Client: The target is an MmcQ-like protein from Bacteroidota, possibly a single domain of it. Its sequence: MDLCERLPYAEECFPFNEETLVYKIGGKMFALIPLEKNGIIILKHSSESIEELKESHHGISEPAYLSKNHWIQVNTKRHGLHRHIKDWVEMSYNLVVAGLPKKEQQKYLA

My starting antibody Fv: VH: QVQLQESGPGLVAPSQSLSITCTVSGFSLTVYAVNWVRQPPGKGLEWLGMIASFGSTYYNSALKSRLSISKDNSKSQVFLKMNSLHTDDTARYYCAREYHEALDYWGQGTTLTVSS VL: DIVLTQSPASLSASVGETVTITCRASGNVYGELAWYQQKQGKSPQLLVYSASNLLDGVPSRFSGSGSGTQYSLKINSLQPEDFGSYYCQHSYSDVTTFGGGTKLEIK

Which site does it address?

Consultant: Two mostly helical stretches with adjoining loops, around E52 to H58 and R78 to E90. Binder residues take H: or L: for the heavy or light chain, numbered sequentially along each, while target residues have no prefix. Every structure and outcome here is a computed prediction, not a measurement.

Client: What does the first step, H:F54->N with H:E101->Y, do?

Consultant: It ranks far worse than the start. H:F54 in CDR-H2 rests against D87 and E90, and H:E101 in CDR-H3 hydrogen-bonds to H57 and touches G80. With both replaced, no reliable pose emerges, and either edit could be responsible.

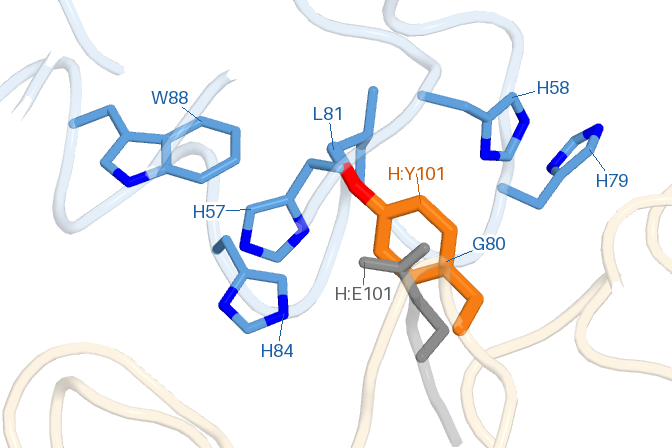
H:E101->Y near H57, G80 and H84, with the old side chain gray, the new one orange and target residues blue. Dashes in these pictures mark polar contacts in a single prediction; the discussion ignores those that don't recur across predictions.

Client: And H:E101->K alone?

Consultant: That also ranks far worse, with no dependable pose. Lysine probably cannot replace the acid's bond to H57, and it brings positive charge near R78.

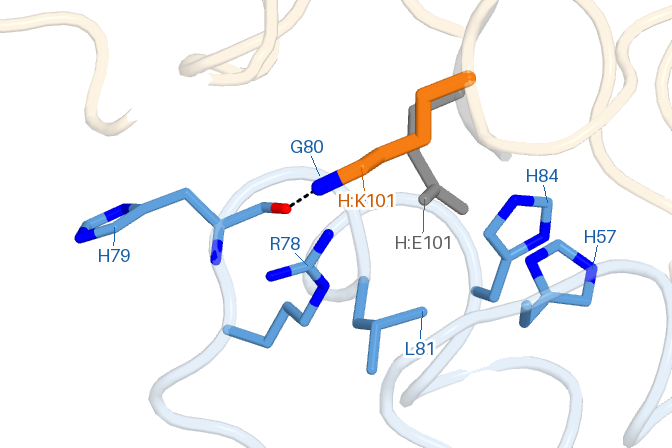
H:E101->K near H57, R78 and G80.

Client: What about L:T96->D in CDR-L3?

Consultant: The ranking holds about level. Threonine only grazes R83, whereas aspartate forms a salt bridge with it, as H:E98 now does too. The cost of shielding charges from water may offset the gain. The start remains the running best.

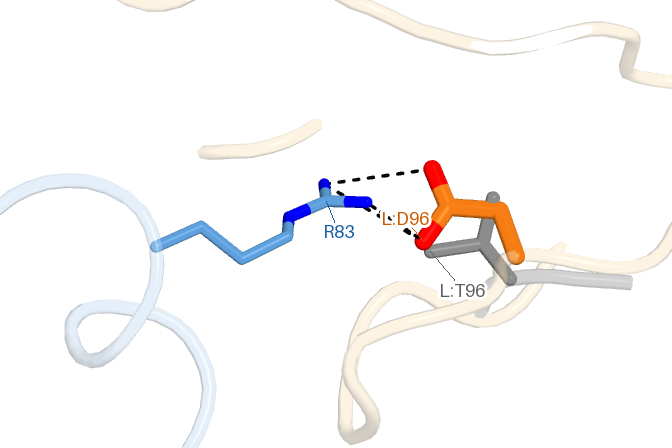
L:T96->D beside R83.

Client: Suppose we combine L:Y30->L and L:Y92->H?

Consultant: It ranks about the same. In CDR-L1, leucine gives up a faint touch on H79. In CDR-L3, histidine keeps tyrosine's packing on H79 and adds a hydrogen bond, but L:D94 loses its bonds to H82. This looks like an even trade.

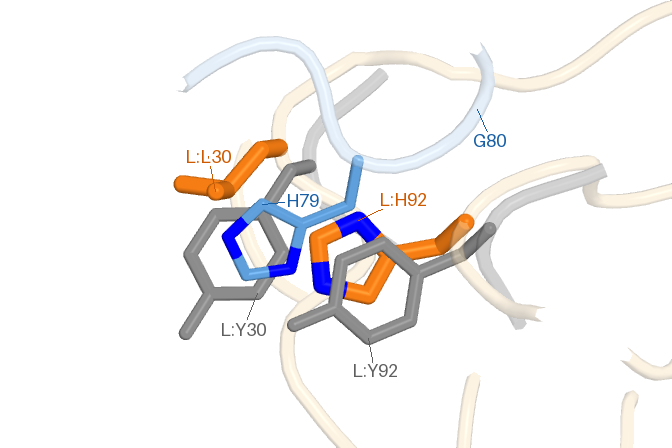
L:Y30->L and L:Y92->H near H79 and G80.

Client: How does H:Y32->I in CDR-H1 fare?

Consultant: There is no real change in rank. Tyrosine hydrogen-bonds to E52 and lies against E52 and S56, while isoleucine keeps only the E52 packing. New contacts from H:V31 to E52 and H:M50 to R83 may compensate.

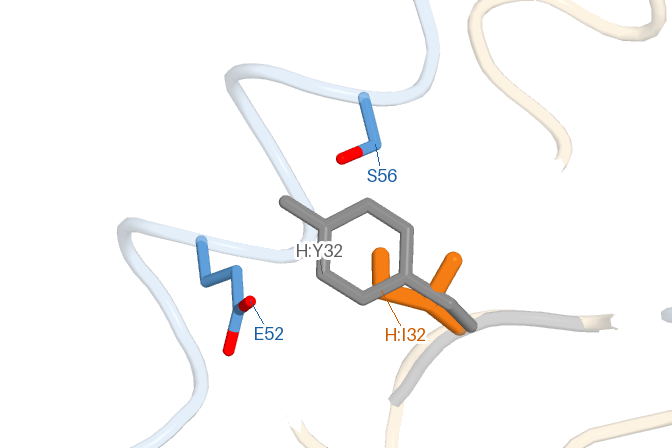
H:Y32->I beside E52 and S56.

Client: And H:E98->A together with L:E32->N?

Consultant: The pair ranks far worse. H:E98 in CDR-H3 hydrogen-bonds to H84, and L:E32 in CDR-L1 packs against H79. Without them, the complex has no convincing pose. Removing acids from this histidine- and arginine-rich patch is a plausible cause, though neither edit is isolated.

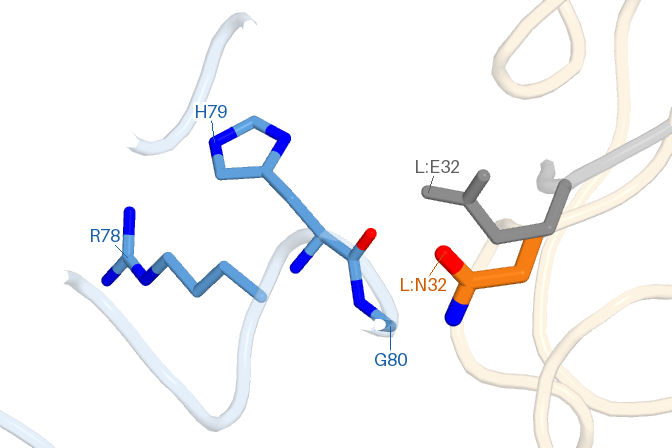
L:E32->N near R78, H79 and G80.

Client: What happens with L:S91->K in CDR-L3?

Consultant: It ranks worse. The small serine just brushes H79, G80 and R83. Lysine puts a positive charge close to R83, so repulsion is the likely reason.

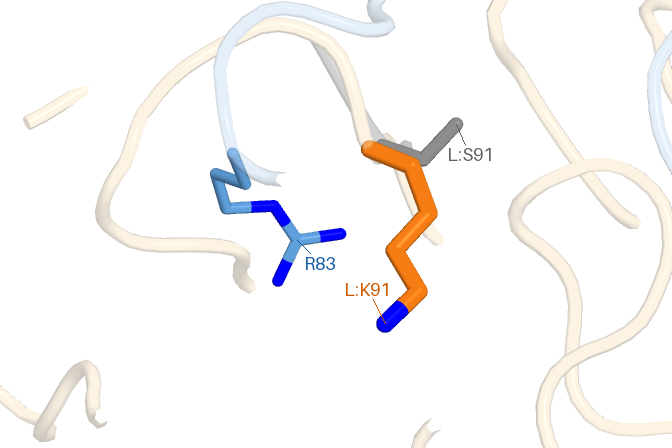
L:S91->K beside R83.

Client: Take H:Y32->W with L:Y92->V.

Consultant: This ranks better and becomes the running best. Tryptophan keeps the hydrogen bond to E52 and spreads its larger ring over E55 as well as E52 and S56. H:S28 and H:V31 also engage E52, although CDR-H3 loses some contact with E55 and S56. Valine reduces the packing on H79 to a light touch. The broader ring may help, but the gain belongs to the pair.

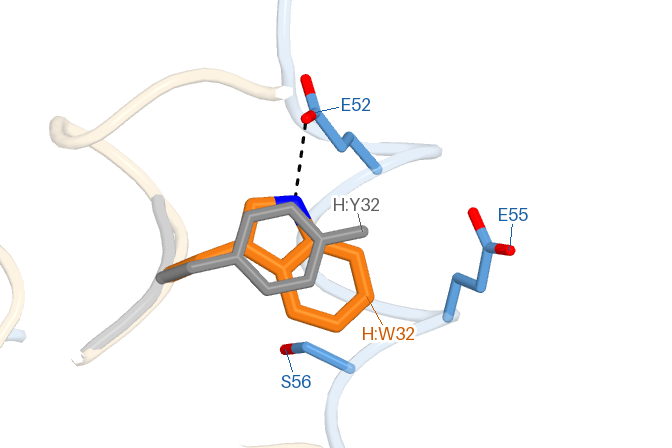
H:Y32->W against E52, E55 and S56.

Client: From there, H:F54->D and L:S93->Q?

Consultant: The design ranks far worse, and its pose is uncertain. In the running best, H:F54 covers D87, E90, M91 and N94, and the backbone of L:S93 in CDR-L3 bonds to H82. Aspartate would remove the ring and face two acids, a likely mismatch, but the glutamine may contribute too.

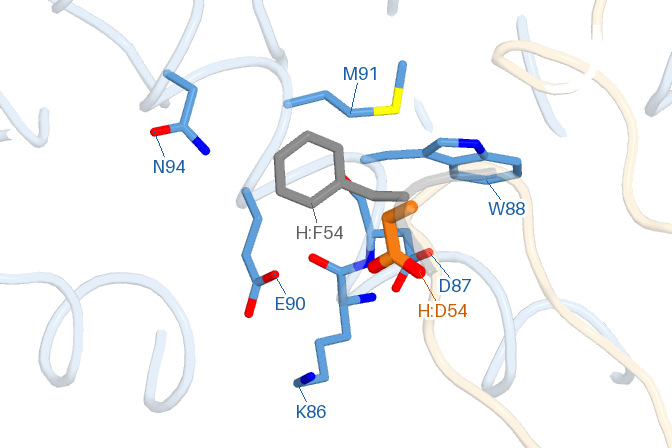
H:F54->D near D87, E90, M91 and N94, with the variant laid onto the earlier design's pose.

Client: What of H:N35->H, in CDR-H1, plus L:S91->A?

Consultant: Together they rank better, and both carry forward. Each position only skims the target around R83, before and after, and a salt bridge from H:E98 to R83 disappears. The contacts do not explain the gain.

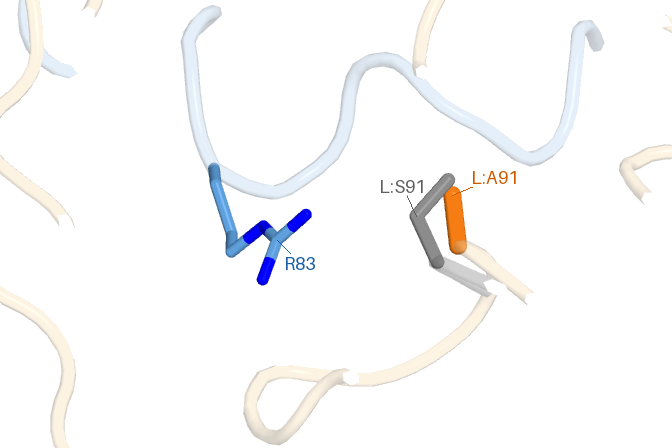
L:S91->A beside R83.

Client: How about H:Y58->W in CDR-H2?

Consultant: The rank stays about where it is, so tyrosine remains. Either ring lies against R83, as aromatics often do with arginine, and the larger one seems to add nothing.

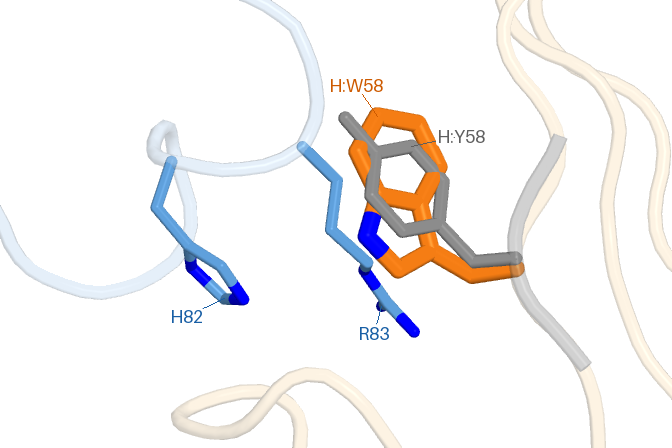
H:Y58->W near H82 and R83.

Client: And H:W32->K with H:M50->E?

Consultant: That ranks far worse, leaving no trustworthy pose. The edits remove the ring over E52, E55 and S56 and the CDR-H2 methionine against R83. The new charges look complementary, but may be poor substitutes for that packing.

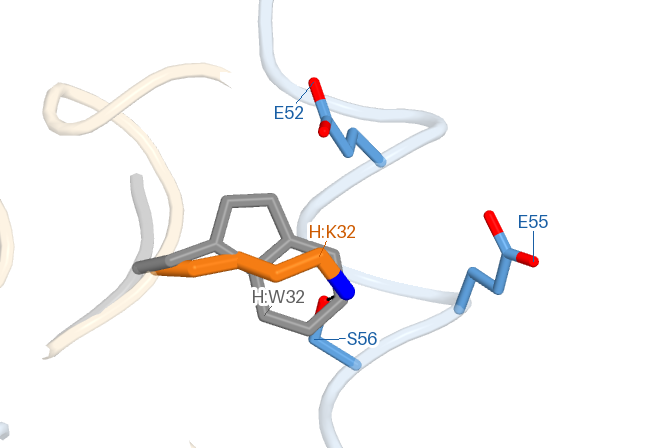
H:W32->K near E52, E55 and S56.

Client: What if H:W32->Q accompanies H:Y58->E?

Consultant: It too ranks far worse, and no pose can be relied on. Flexible polar side chains replace the rings on E52 and R83. Lost packing is a reasonable guess, with the blame unresolved between the two.

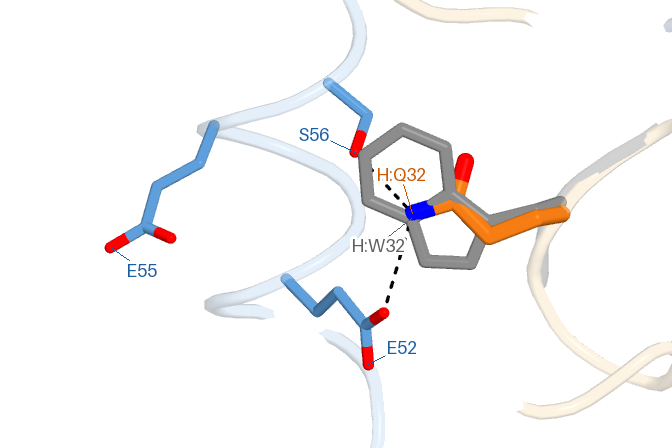
H:W32->Q near E52, E55 and S56.

Client: What does H:A52->S in CDR-H2 do?

Consultant: This edit ranks far worse. Alanine sits lightly by R83, H84 and D87. Serine gains a hydrogen bond to D87, but the backbones of H:S53 and H:F54 lose theirs, and H:S28 lets go of E52. The hydroxyl probably competes for D87 and unsettles the loop's fit.

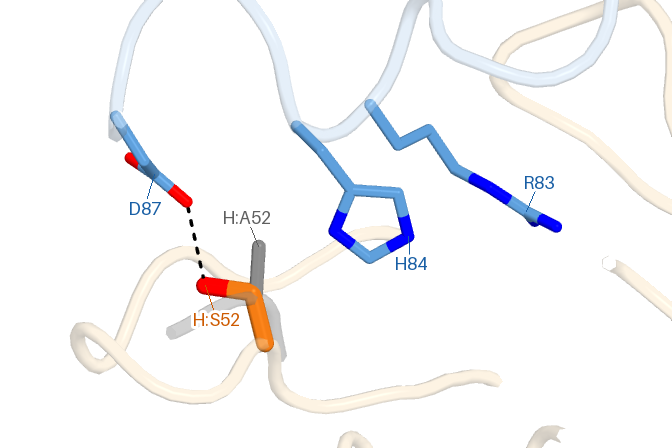
H:A52->S near R83, H84 and D87.

Client: And L:T96->E?

Consultant: It ranks about equal with the running best. Threonine by now hydrogen-bonds to R83, and glutamate substitutes a salt bridge and packing. As with aspartate, pairing the charge brings no evident advantage, so threonine stays.

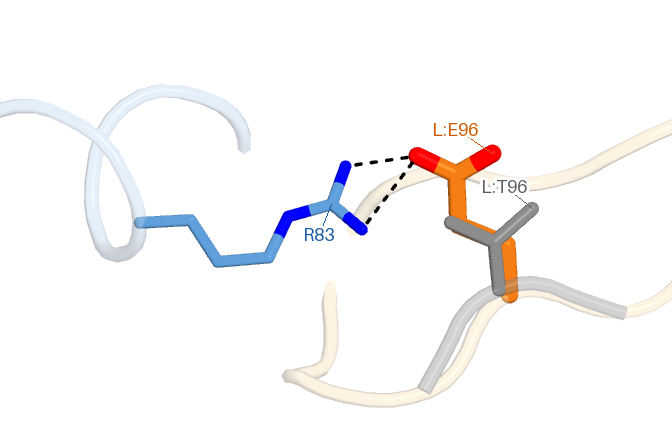
L:T96->E beside R83.

Client: What about the framework edit L:Y49->I?

Consultant: That ranks better and joins the running best. Tyrosine presses on H58, while isoleucine hardly reaches it. Meanwhile L:E32 gains packing on R78 and hydrogen bonds to H79. Removing the ring may let the light chain settle closer to that loop.

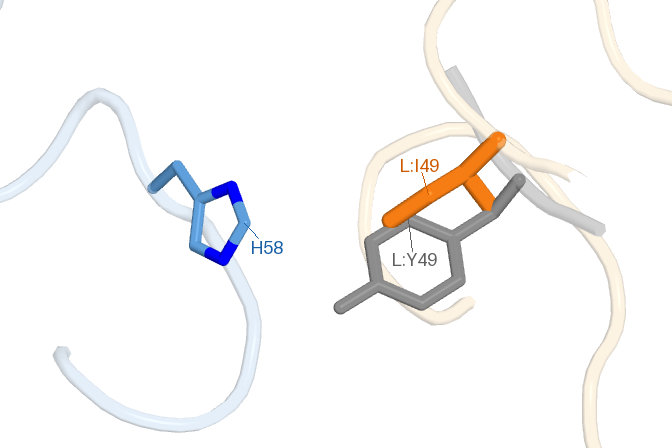
L:Y49->I beside H58.

Client: And H:H100->N in CDR-H3?

Consultant: The design ranks better, and asparagine is kept. It preserves the backbone pairing with S56, the packing on H57 and H58, and the bond to the H58 backbone. Histidine's other bonds to S56 and H58 go, and a backbone bond to R78 appears. The smaller amide may fit this loop more comfortably.

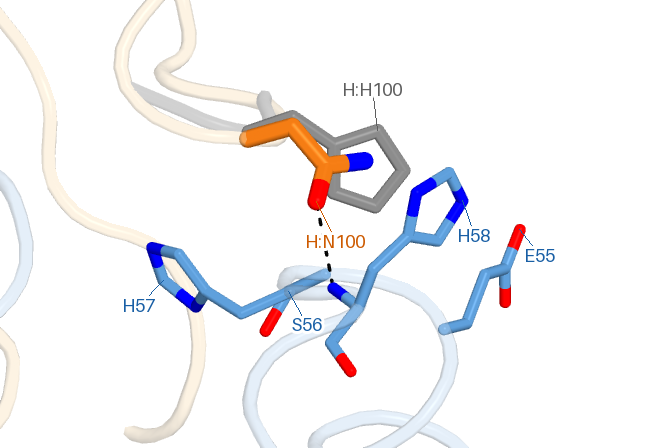
H:H100->N near E55, S56, H57 and H58.

Client: Which design is best overall?

Consultant: The one carrying H:Y32->W, H:N35->H, H:H100->N, L:Y49->I, L:S91->A and L:Y92->V. It ranks far better than the start, with a confidently predicted interface. Its sequences: VH: QVQLQESGPGLVAPSQSLSITCTVSGFSLTVWAVHWVRQPPGKGLEWLGMIASFGSTYYNSALKSRLSISKDNSKSQVFLKMNSLHTDDTARYYCAREYNEALDYWGQGTTLTVSS VL: DIVLTQSPASLSASVGETVTITCRASGNVYGELAWYQQKQGKSPQLLVISASNLLDGVPSRFSGSGSGTQYSLKINSLQPEDFGSYYCQHAVSDVTTFGGGTKLEIK

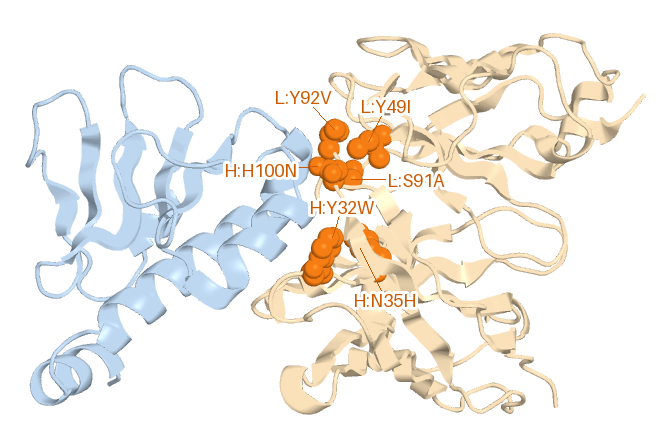
The whole final complex, with the target pale blue, the binder pale orange and side chains that differ from the start as orange spheres.

Client: So what does this target want from a binder?

Consultant: The predictions favor acids facing the basic patch: H:E101 at H57 and R78, and, on evidence from a paired edit, H:E98 at H84 and L:E32 at R78 and H79. They favor broad packing on the helices, with H:W32 over E52 to S56, H:F54 over D87 to M91, and H:M50 and an aromatic at H:58 against R83, though those preferences rest largely on paired edits.

D87 is held mainly by the backbone from H:S53 to H:S56, which is best left with alanine at H:52. CDR-L3 bonds to H82 and R83 through L:S93, L:D94 and L:T96. Near H58, the smaller L:I49 and H:N100 are preferred to the original rings.

The predictions argue against lysine at H:101 or L:91, a hydroxyl at H:52, and trading packing residues for polar ones in pairs. An extra salt bridge to R83 from L:96 brings no predicted gain.